# Side-chain changes in a minibinder against a C39 family peptidase

## The target and its site

The target is a peptidase C39 family protein from Chloroflexota, or possibly one domain of it, and the binder is a 92-residue minibinder. All structures and outcomes here are computed predictions, not laboratory measurements.

Target sequence: MPTWLPVPHLKQLADGYCLPACVQMVLAFWGIKQGQTEIARQLQTIPGAGTPGSRLRLLASSTLNVTYQEAELVDLQAALAAGVPPIVLVHTAELPYWQMSFAHAVVLVGLDAETAVLHDPAWDTAAVRVPLSDFLLAWDEMVNLCALIQKK

Starting binder: MYREVLERLPEVLKERGPKKGAEYFSQLPEVRKDPEIERIVMAAAEALADRASGEVVLSFFEALFEGGESPEEVVEEYLEVFGLRRFWRRLR

In silico complex, binder last:
Amino acid sequence: MPTWLPVPHLKQLADGYCLPACVQMVLAFWGIKQGQTEIARQLQTIPGAGTPGSRLRLLASSTLNVTYQEAELVDLQAALAAGVPPIVLVHTAELPYWQMSFAHAVVLVGLDAETAVLHDPAWDTAAVRVPLSDFLLAWDEMVNLCALIQKK
Amino acid sequence: MYREVLERLPEVLKERGPKKGAEYFSQLPEVRKDPEIERIVMAAAEALADRASGEVVLSFFEALFEGGESPEEVVEEYLEVFGLRRFWRRLR
């Protein structure tokens, strides 16, 4: 059974807020409290659509390092081992607990050879467990896009 | 120049559809030199029209015409938000 990083689970305020909610969870993990509406403003969330992941780079500052790029499974493993919870883009069609198909963002909090543990901002329940193979398909549909946010 | 086109975009998109919007964008001098941009923008506009509201499609073209980002960046961002990252990879 995988151990997971103690990321607080926080629910998205509305449709289109999955990335701001994931950012809020990761910032809270680093001890930084910031509201989702302020985060969405900083990210320039597109009304009626959502937030492009490339906009996460707008969070970079003198106190935060941000990367957003295509990654490999070993990069997710290394991030978790270093205590950095990745934000990953997934297509929900490949996740067994979703009934709808759309682009989404989740926080990866744990990973082992068989299981990924996700904080999904659309769900009230923290630590959703999915088979690694399903997670990898969902992530691949979004071309393995991954963001890492760290305190400097 | 761009201001006059931007003022007419809502009417063009409602009456003629997103394909005509892509043709208008492709007539810009810097865009006419690169037919791959027209192909990419046309394909993206059609895919977005099937999935996004008229307001979102309008904002896509507004972002293209205002020129703050490259056409490829604008297309990439809008396709990603609508779950079309694999479609974008095939367009490139």

The site includes the target's Ile46–Pro52 loop and the helical Gly53, Ser54 and Arg55 that follow it. Strands contribute Tyr68, Glu70, Leu89 and Leu145, and another stretch sets acidic Asp140 and Glu141 beside nonpolar Met142 and Val143. The binder meets this surface mainly through helices 5 and 6. Each mutant is made from, and compared with, the current lead, initially the starting binder.

## Helix 5 and the start of helix 6

Binding with E77D, E80K and G83A is predicted to worsen sharply. In the current lead, Glu77 touches target Pro52, hydrogen-bonds to Ser54 and forms a salt bridge with Arg55. Binder Glu80 hydrogen-bonds to target Tyr68 and the Gly53 backbone, while binder Gly83 grazes target His91, Ala103 and Met142. The mutant cannot be placed reliably. Lysine cannot accept hydrogen bonds as glutamate does, a plausible cause, although the changes are not separated here.

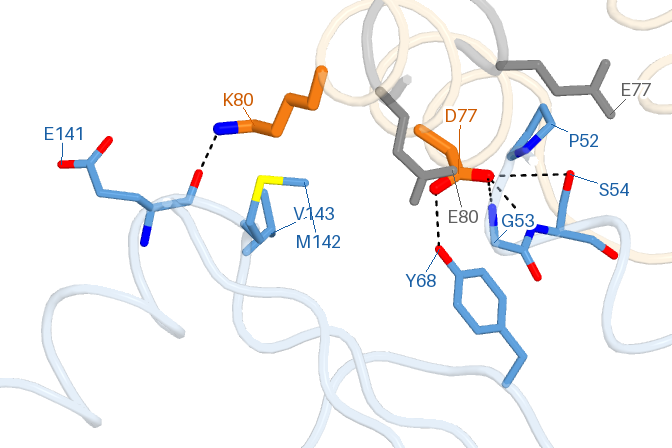
E80K and E77D near target Pro52, Gly53, Ser54 and Tyr68, with old side chains gray, new ones orange and target residues blue. Only one of the repeated predictions is pictured each time, with dashes for its possible hydrogen bonds; some don't hold up in repeat predictions, and the text doesn't count them.

The predicted affinity of the Y78L mutant comes out far behind that of the current lead. Tyr78, on binder helix 5, rests against target Ile46, and with leucine no dependable complex emerges. Since leucine is hydrophobic too, the ring's reach or shape probably matters.

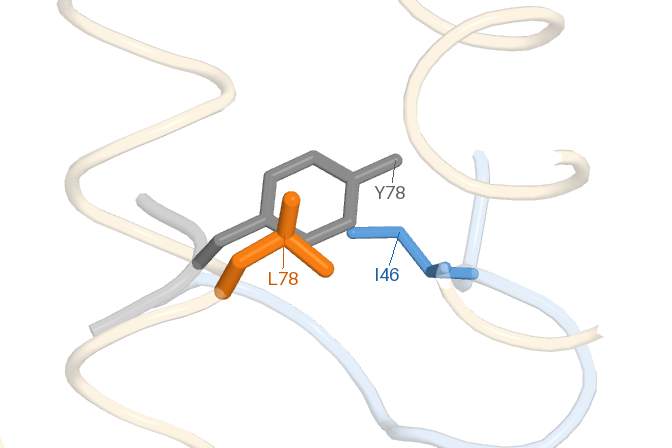
Y78L beside target Ile46, with the mutant overlaid on the earlier design's pose.

The modelled interaction between the target and the R85V mutant benefits. Arg85, on binder helix 6, lies against target Met142, Val143 and Leu145 without forming a salt bridge. Valine keeps the Met142 and Val143 contacts, and binder Glu80 now reaches target Leu145. A compact, uncharged side chain seems to suit this nonpolar patch better. This mutant becomes the current lead.

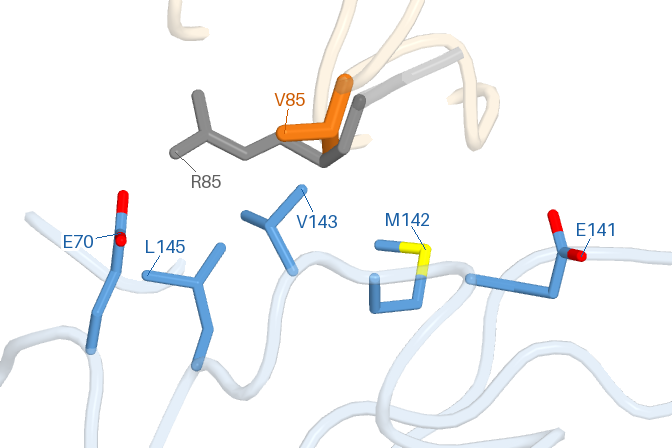
R85V with target Met142, Val143 and Leu145.

In the prediction, E77D alone appears to be about neutral. Aspartate is shorter by a methylene but preserves the contact with target Pro52, the hydrogen bond to Ser54 and the salt bridge with Arg55. This suggests that the earlier triple mutant suffers mainly from E80K, G83A or both. The current lead keeps Glu77.

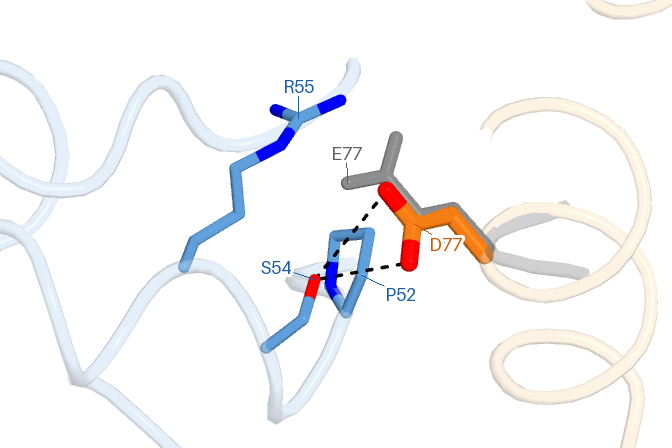
E77D with target Pro52, Ser54 and Arg55.

## The interface helices and the loop before helix 5

Binding with V56L, E69G and E77I is computed to worsen greatly. Val56, on binder helix 4, sits against target Gly48 and Ala49, whereas the binder's loop residue Glu69 only brushes target Arg55. The mutant has no well-defined bound position. Isoleucine cannot reproduce the polar bonds of Glu77, and leucine may crowd the target loop, but neither effect is isolated.

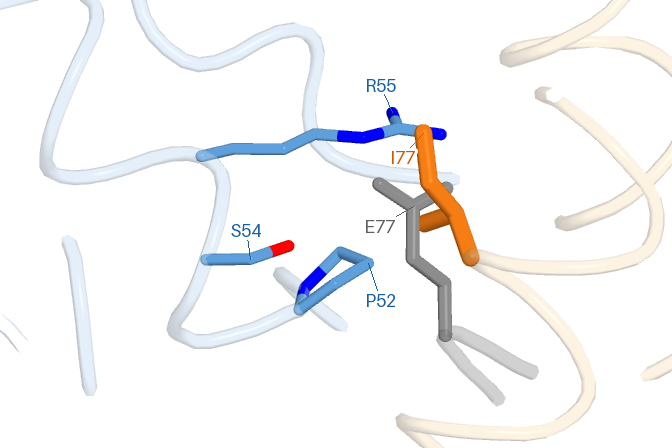
E77I near target Pro52, Ser54 and Arg55, superimposed on the earlier design's pose.

Set against the current lead, the E69Y, V85A and R86V mutant falls far behind in expected affinity. Binder Arg86, on helix 6, forms salt bridges with target Asp140 and Glu141, which valine cannot do. Alanine at position 85 offers less surface to target Met142 and Val143, and tyrosine at 69 removes a negative charge near target Arg55. Any of these could explain why no convincing complex is found.

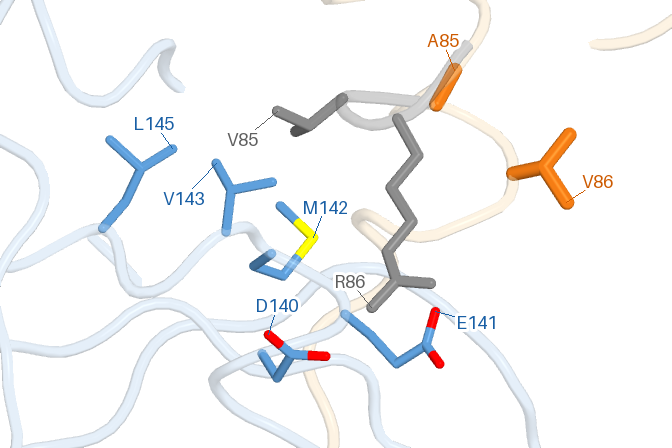
R86V and V85A near target Asp140, Glu141, Met142 and Val143, overlaid on the earlier design's pose.

The predicted interaction with the E69D, E77Y and Y78E mutant suffers severely, and its placement is uncertain. Binder position 69 stays acidic, but helix 5 effectively swaps its acid and its ring. The likely cost is that target Arg55 loses its charged partner while nonpolar Ile46 is offered a carboxylate.

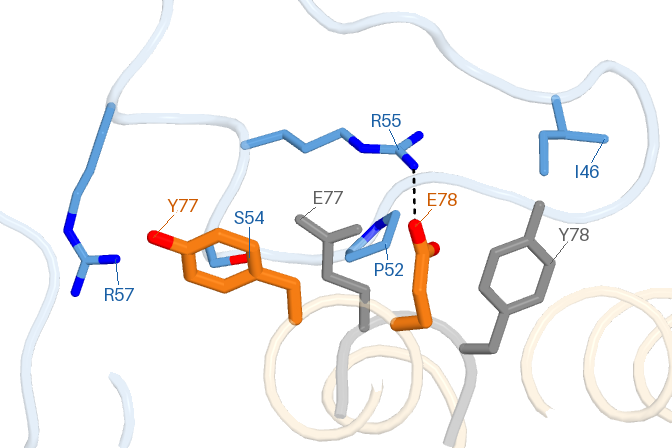
E77Y and Y78E with target Ile46, Pro52, Ser54 and Arg55.

As modelled, R89H appears to make little difference to binding. On binder helix 6, histidine replaces the salt bridge to target Glu70 with a hydrogen bond and still touches Val143. Elsewhere, binder Glu69 gains a salt bridge with target Arg55, which may offset any loss. The current lead retains Arg89.

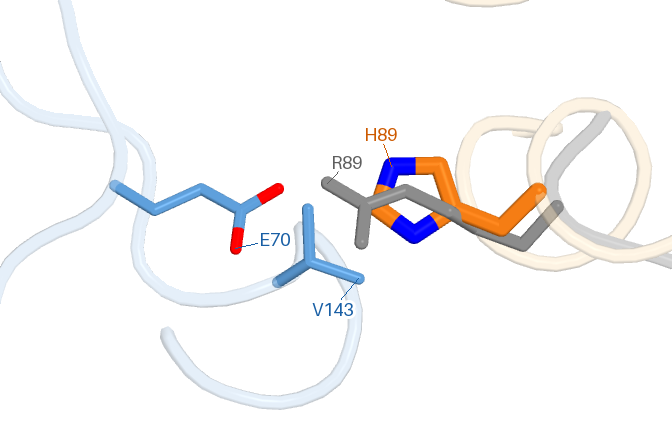
R89H with target Glu70 and Val143.

## An outlying loop and the centre of the interface

Binding with E30R is predicted to hold. This binder loop position makes no lasting contact with the target as either glutamate or arginine, which probably explains why reversing its charge matters so little. The change is not carried forward.

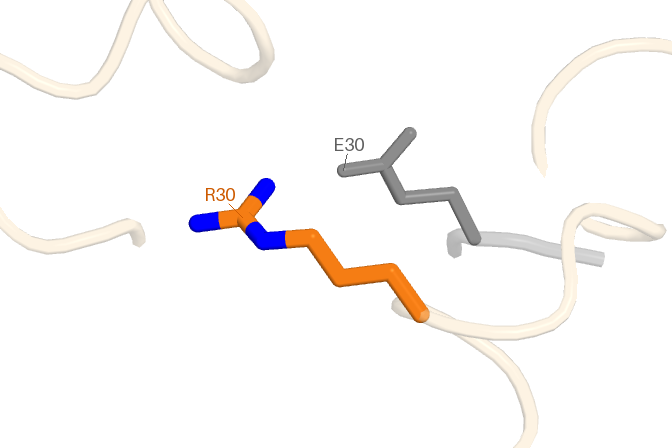
E30R, with no target residue near enough to be drawn.

The computed affinity of the Y78I, E80H and R86D mutant trails that of the current lead by a wide margin, and no reliable binding mode is found. The binder gives up the ring that meets target Ile46 and the carboxylate that bonds to Gly53 and Tyr68. Its new Asp86 would also face target Asp140 and Glu141, where repulsion is likely. The individual contributions are unknown.

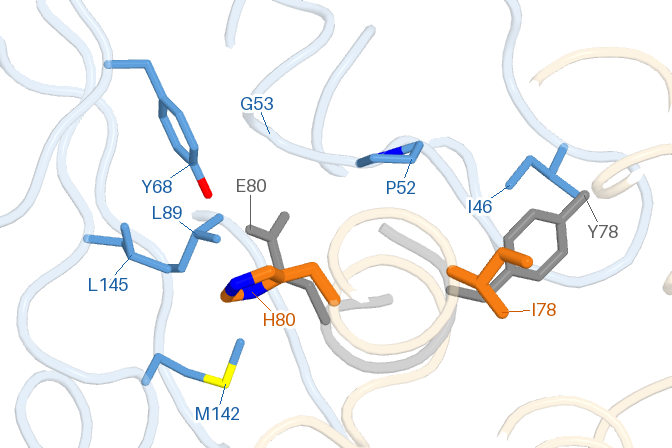
E80H and Y78I near target Ile46, Gly53, Tyr68 and Leu89, superimposed on the earlier design's pose.

The modelled interaction between the target and the E80W, V85A and R86A mutant suffers heavily, leaving the new contacts unresolved. Tryptophan may be too large for the space that binder Glu80 occupies among target Tyr68, Leu89 and Leu145. The alanines, meanwhile, strip helix 6 of nonpolar surface and of the charge that pairs with target Asp140 and Glu141.

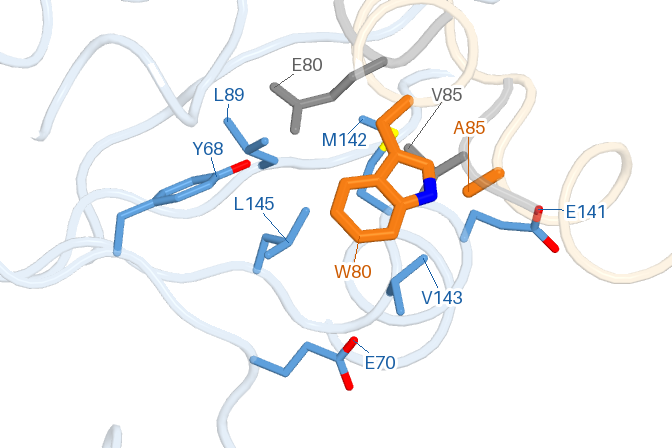
E80W and V85A with target Tyr68, Leu89, Met142, Val143 and Leu145.

By prediction, E77R, Y78M and V81Y together appear to compromise binding badly. Binder Val81, on helix 5, nestles against the target loop around Ala49, Gly50 and Pro52, where tyrosine may not fit. Arginine at 77 would put a like charge beside target Arg55, and methionine at 78 removes the ring next to target Ile46. The mutant settles into no clear orientation, so these explanations remain inferences.

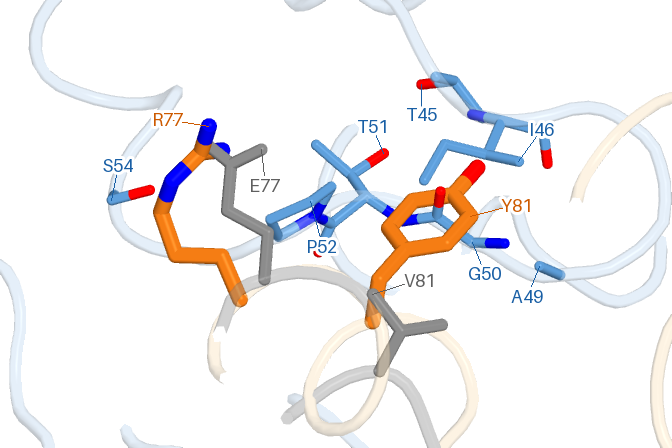
V81Y and E77R near target Ala49, Gly50, Pro52 and Ser54, overlaid on the earlier design's pose.

## The target's acidic pair and Ile46–Pro52 loop

Binding with R16Q, E36R and R86K is predicted to improve. Binder positions 16 and 36, on helices 1 and 3, have no persistent target contact before or after. Lys86 keeps the salt bridges with target Asp140 and Glu141 and adds close packing against both, as well as against Val143. This snugger fit is a plausible source of the gain, although R86K is not tested alone. All three changes pass into the current lead.

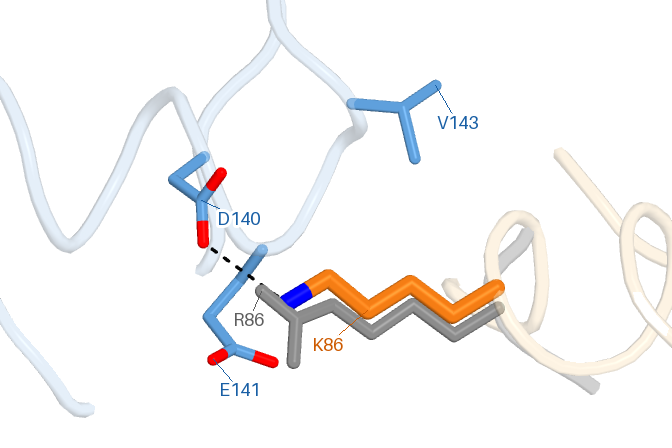
R86K with target Asp140, Glu141 and Val143.

The expected affinity of the E80Q, V81Q and G83T mutant comes out far behind, with no trustworthy bound arrangement. Glutamine at binder position 80 keeps the size but loses the charge, perhaps weakening the hydrogen bonds to target Gly53 and Tyr68. At 81 it brings a longer, polar side chain to the target's Ala49–Pro52 stretch. Threonine at 83 may strain the binder loop or crowd the target.

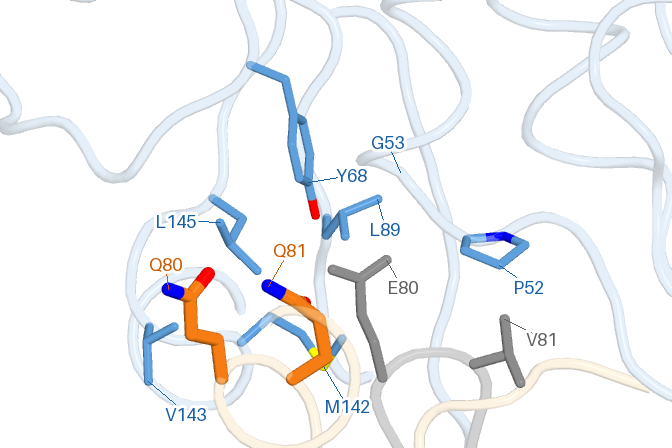
E80Q and V81Q near target Pro52, Gly53, Tyr68 and Leu89, superimposed on the earlier design's pose.

The computed interaction with the V56Y mutant suffers greatly. On binder helix 4, tyrosine touches target Ile46 and Ala49, where valine touches Gly48 and Ala49. Binder Phe82 also loses its contact with target Ala49, suggesting that the larger ring disturbs how its neighbours seat against the loop. The current lead keeps Val56.

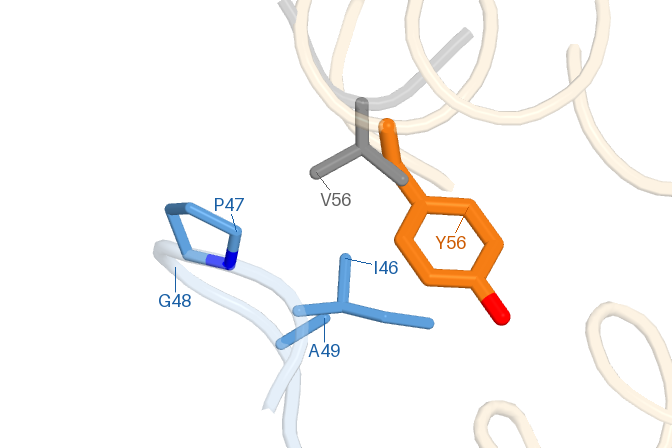
V56Y with target Ile46, Pro47, Gly48 and Ala49.

## The interface as a whole

The best design overall carries R16Q, E36R, R85V and R86K. It is predicted to bind far better than the starting binder, and its interface is modelled with confidence.

Final binder: MYREVLERLPEVLKEQGPKKGAEYFSQLPEVRKDPRIERIVMAAAEALADRASGEVVLSFFEALFEGGESPEEVVEEYLEVFGLVKFWRRLR

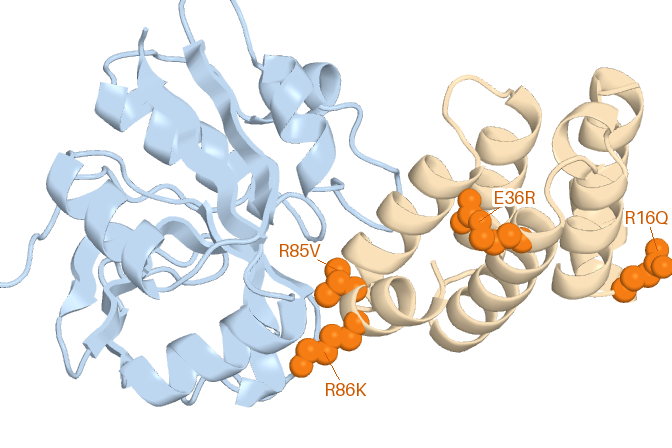
The final complex, with the target pale blue, the binder pale orange and side chains that differ from the start as orange spheres.

On binder helix 5, the predictions favor an acid of either length at 77, facing target Ser54 and Arg55, and tyrosine over leucine at 78, against target Ile46. They also support keeping binder Glu80 for its hydrogen bonds, Val81 for its fit to the target loop and the small Gly83, although that evidence comes only from combined changes. On helix 4, compact valine is preferred to tyrosine at 56.

On helix 6, they favor valine at 85 against target Met142 and Val143, and a positive charge at 86, lysine in the best design, opposite target Asp140 and Glu141. Position 89 accepts arginine or histidine as a partner for target Glu70. The changes they argue against are added bulk beside the target's Gly48–Pro52 stretch, loss of the binder's Tyr78 ring, and removal or reversal of its charges at 77, 80 and 86.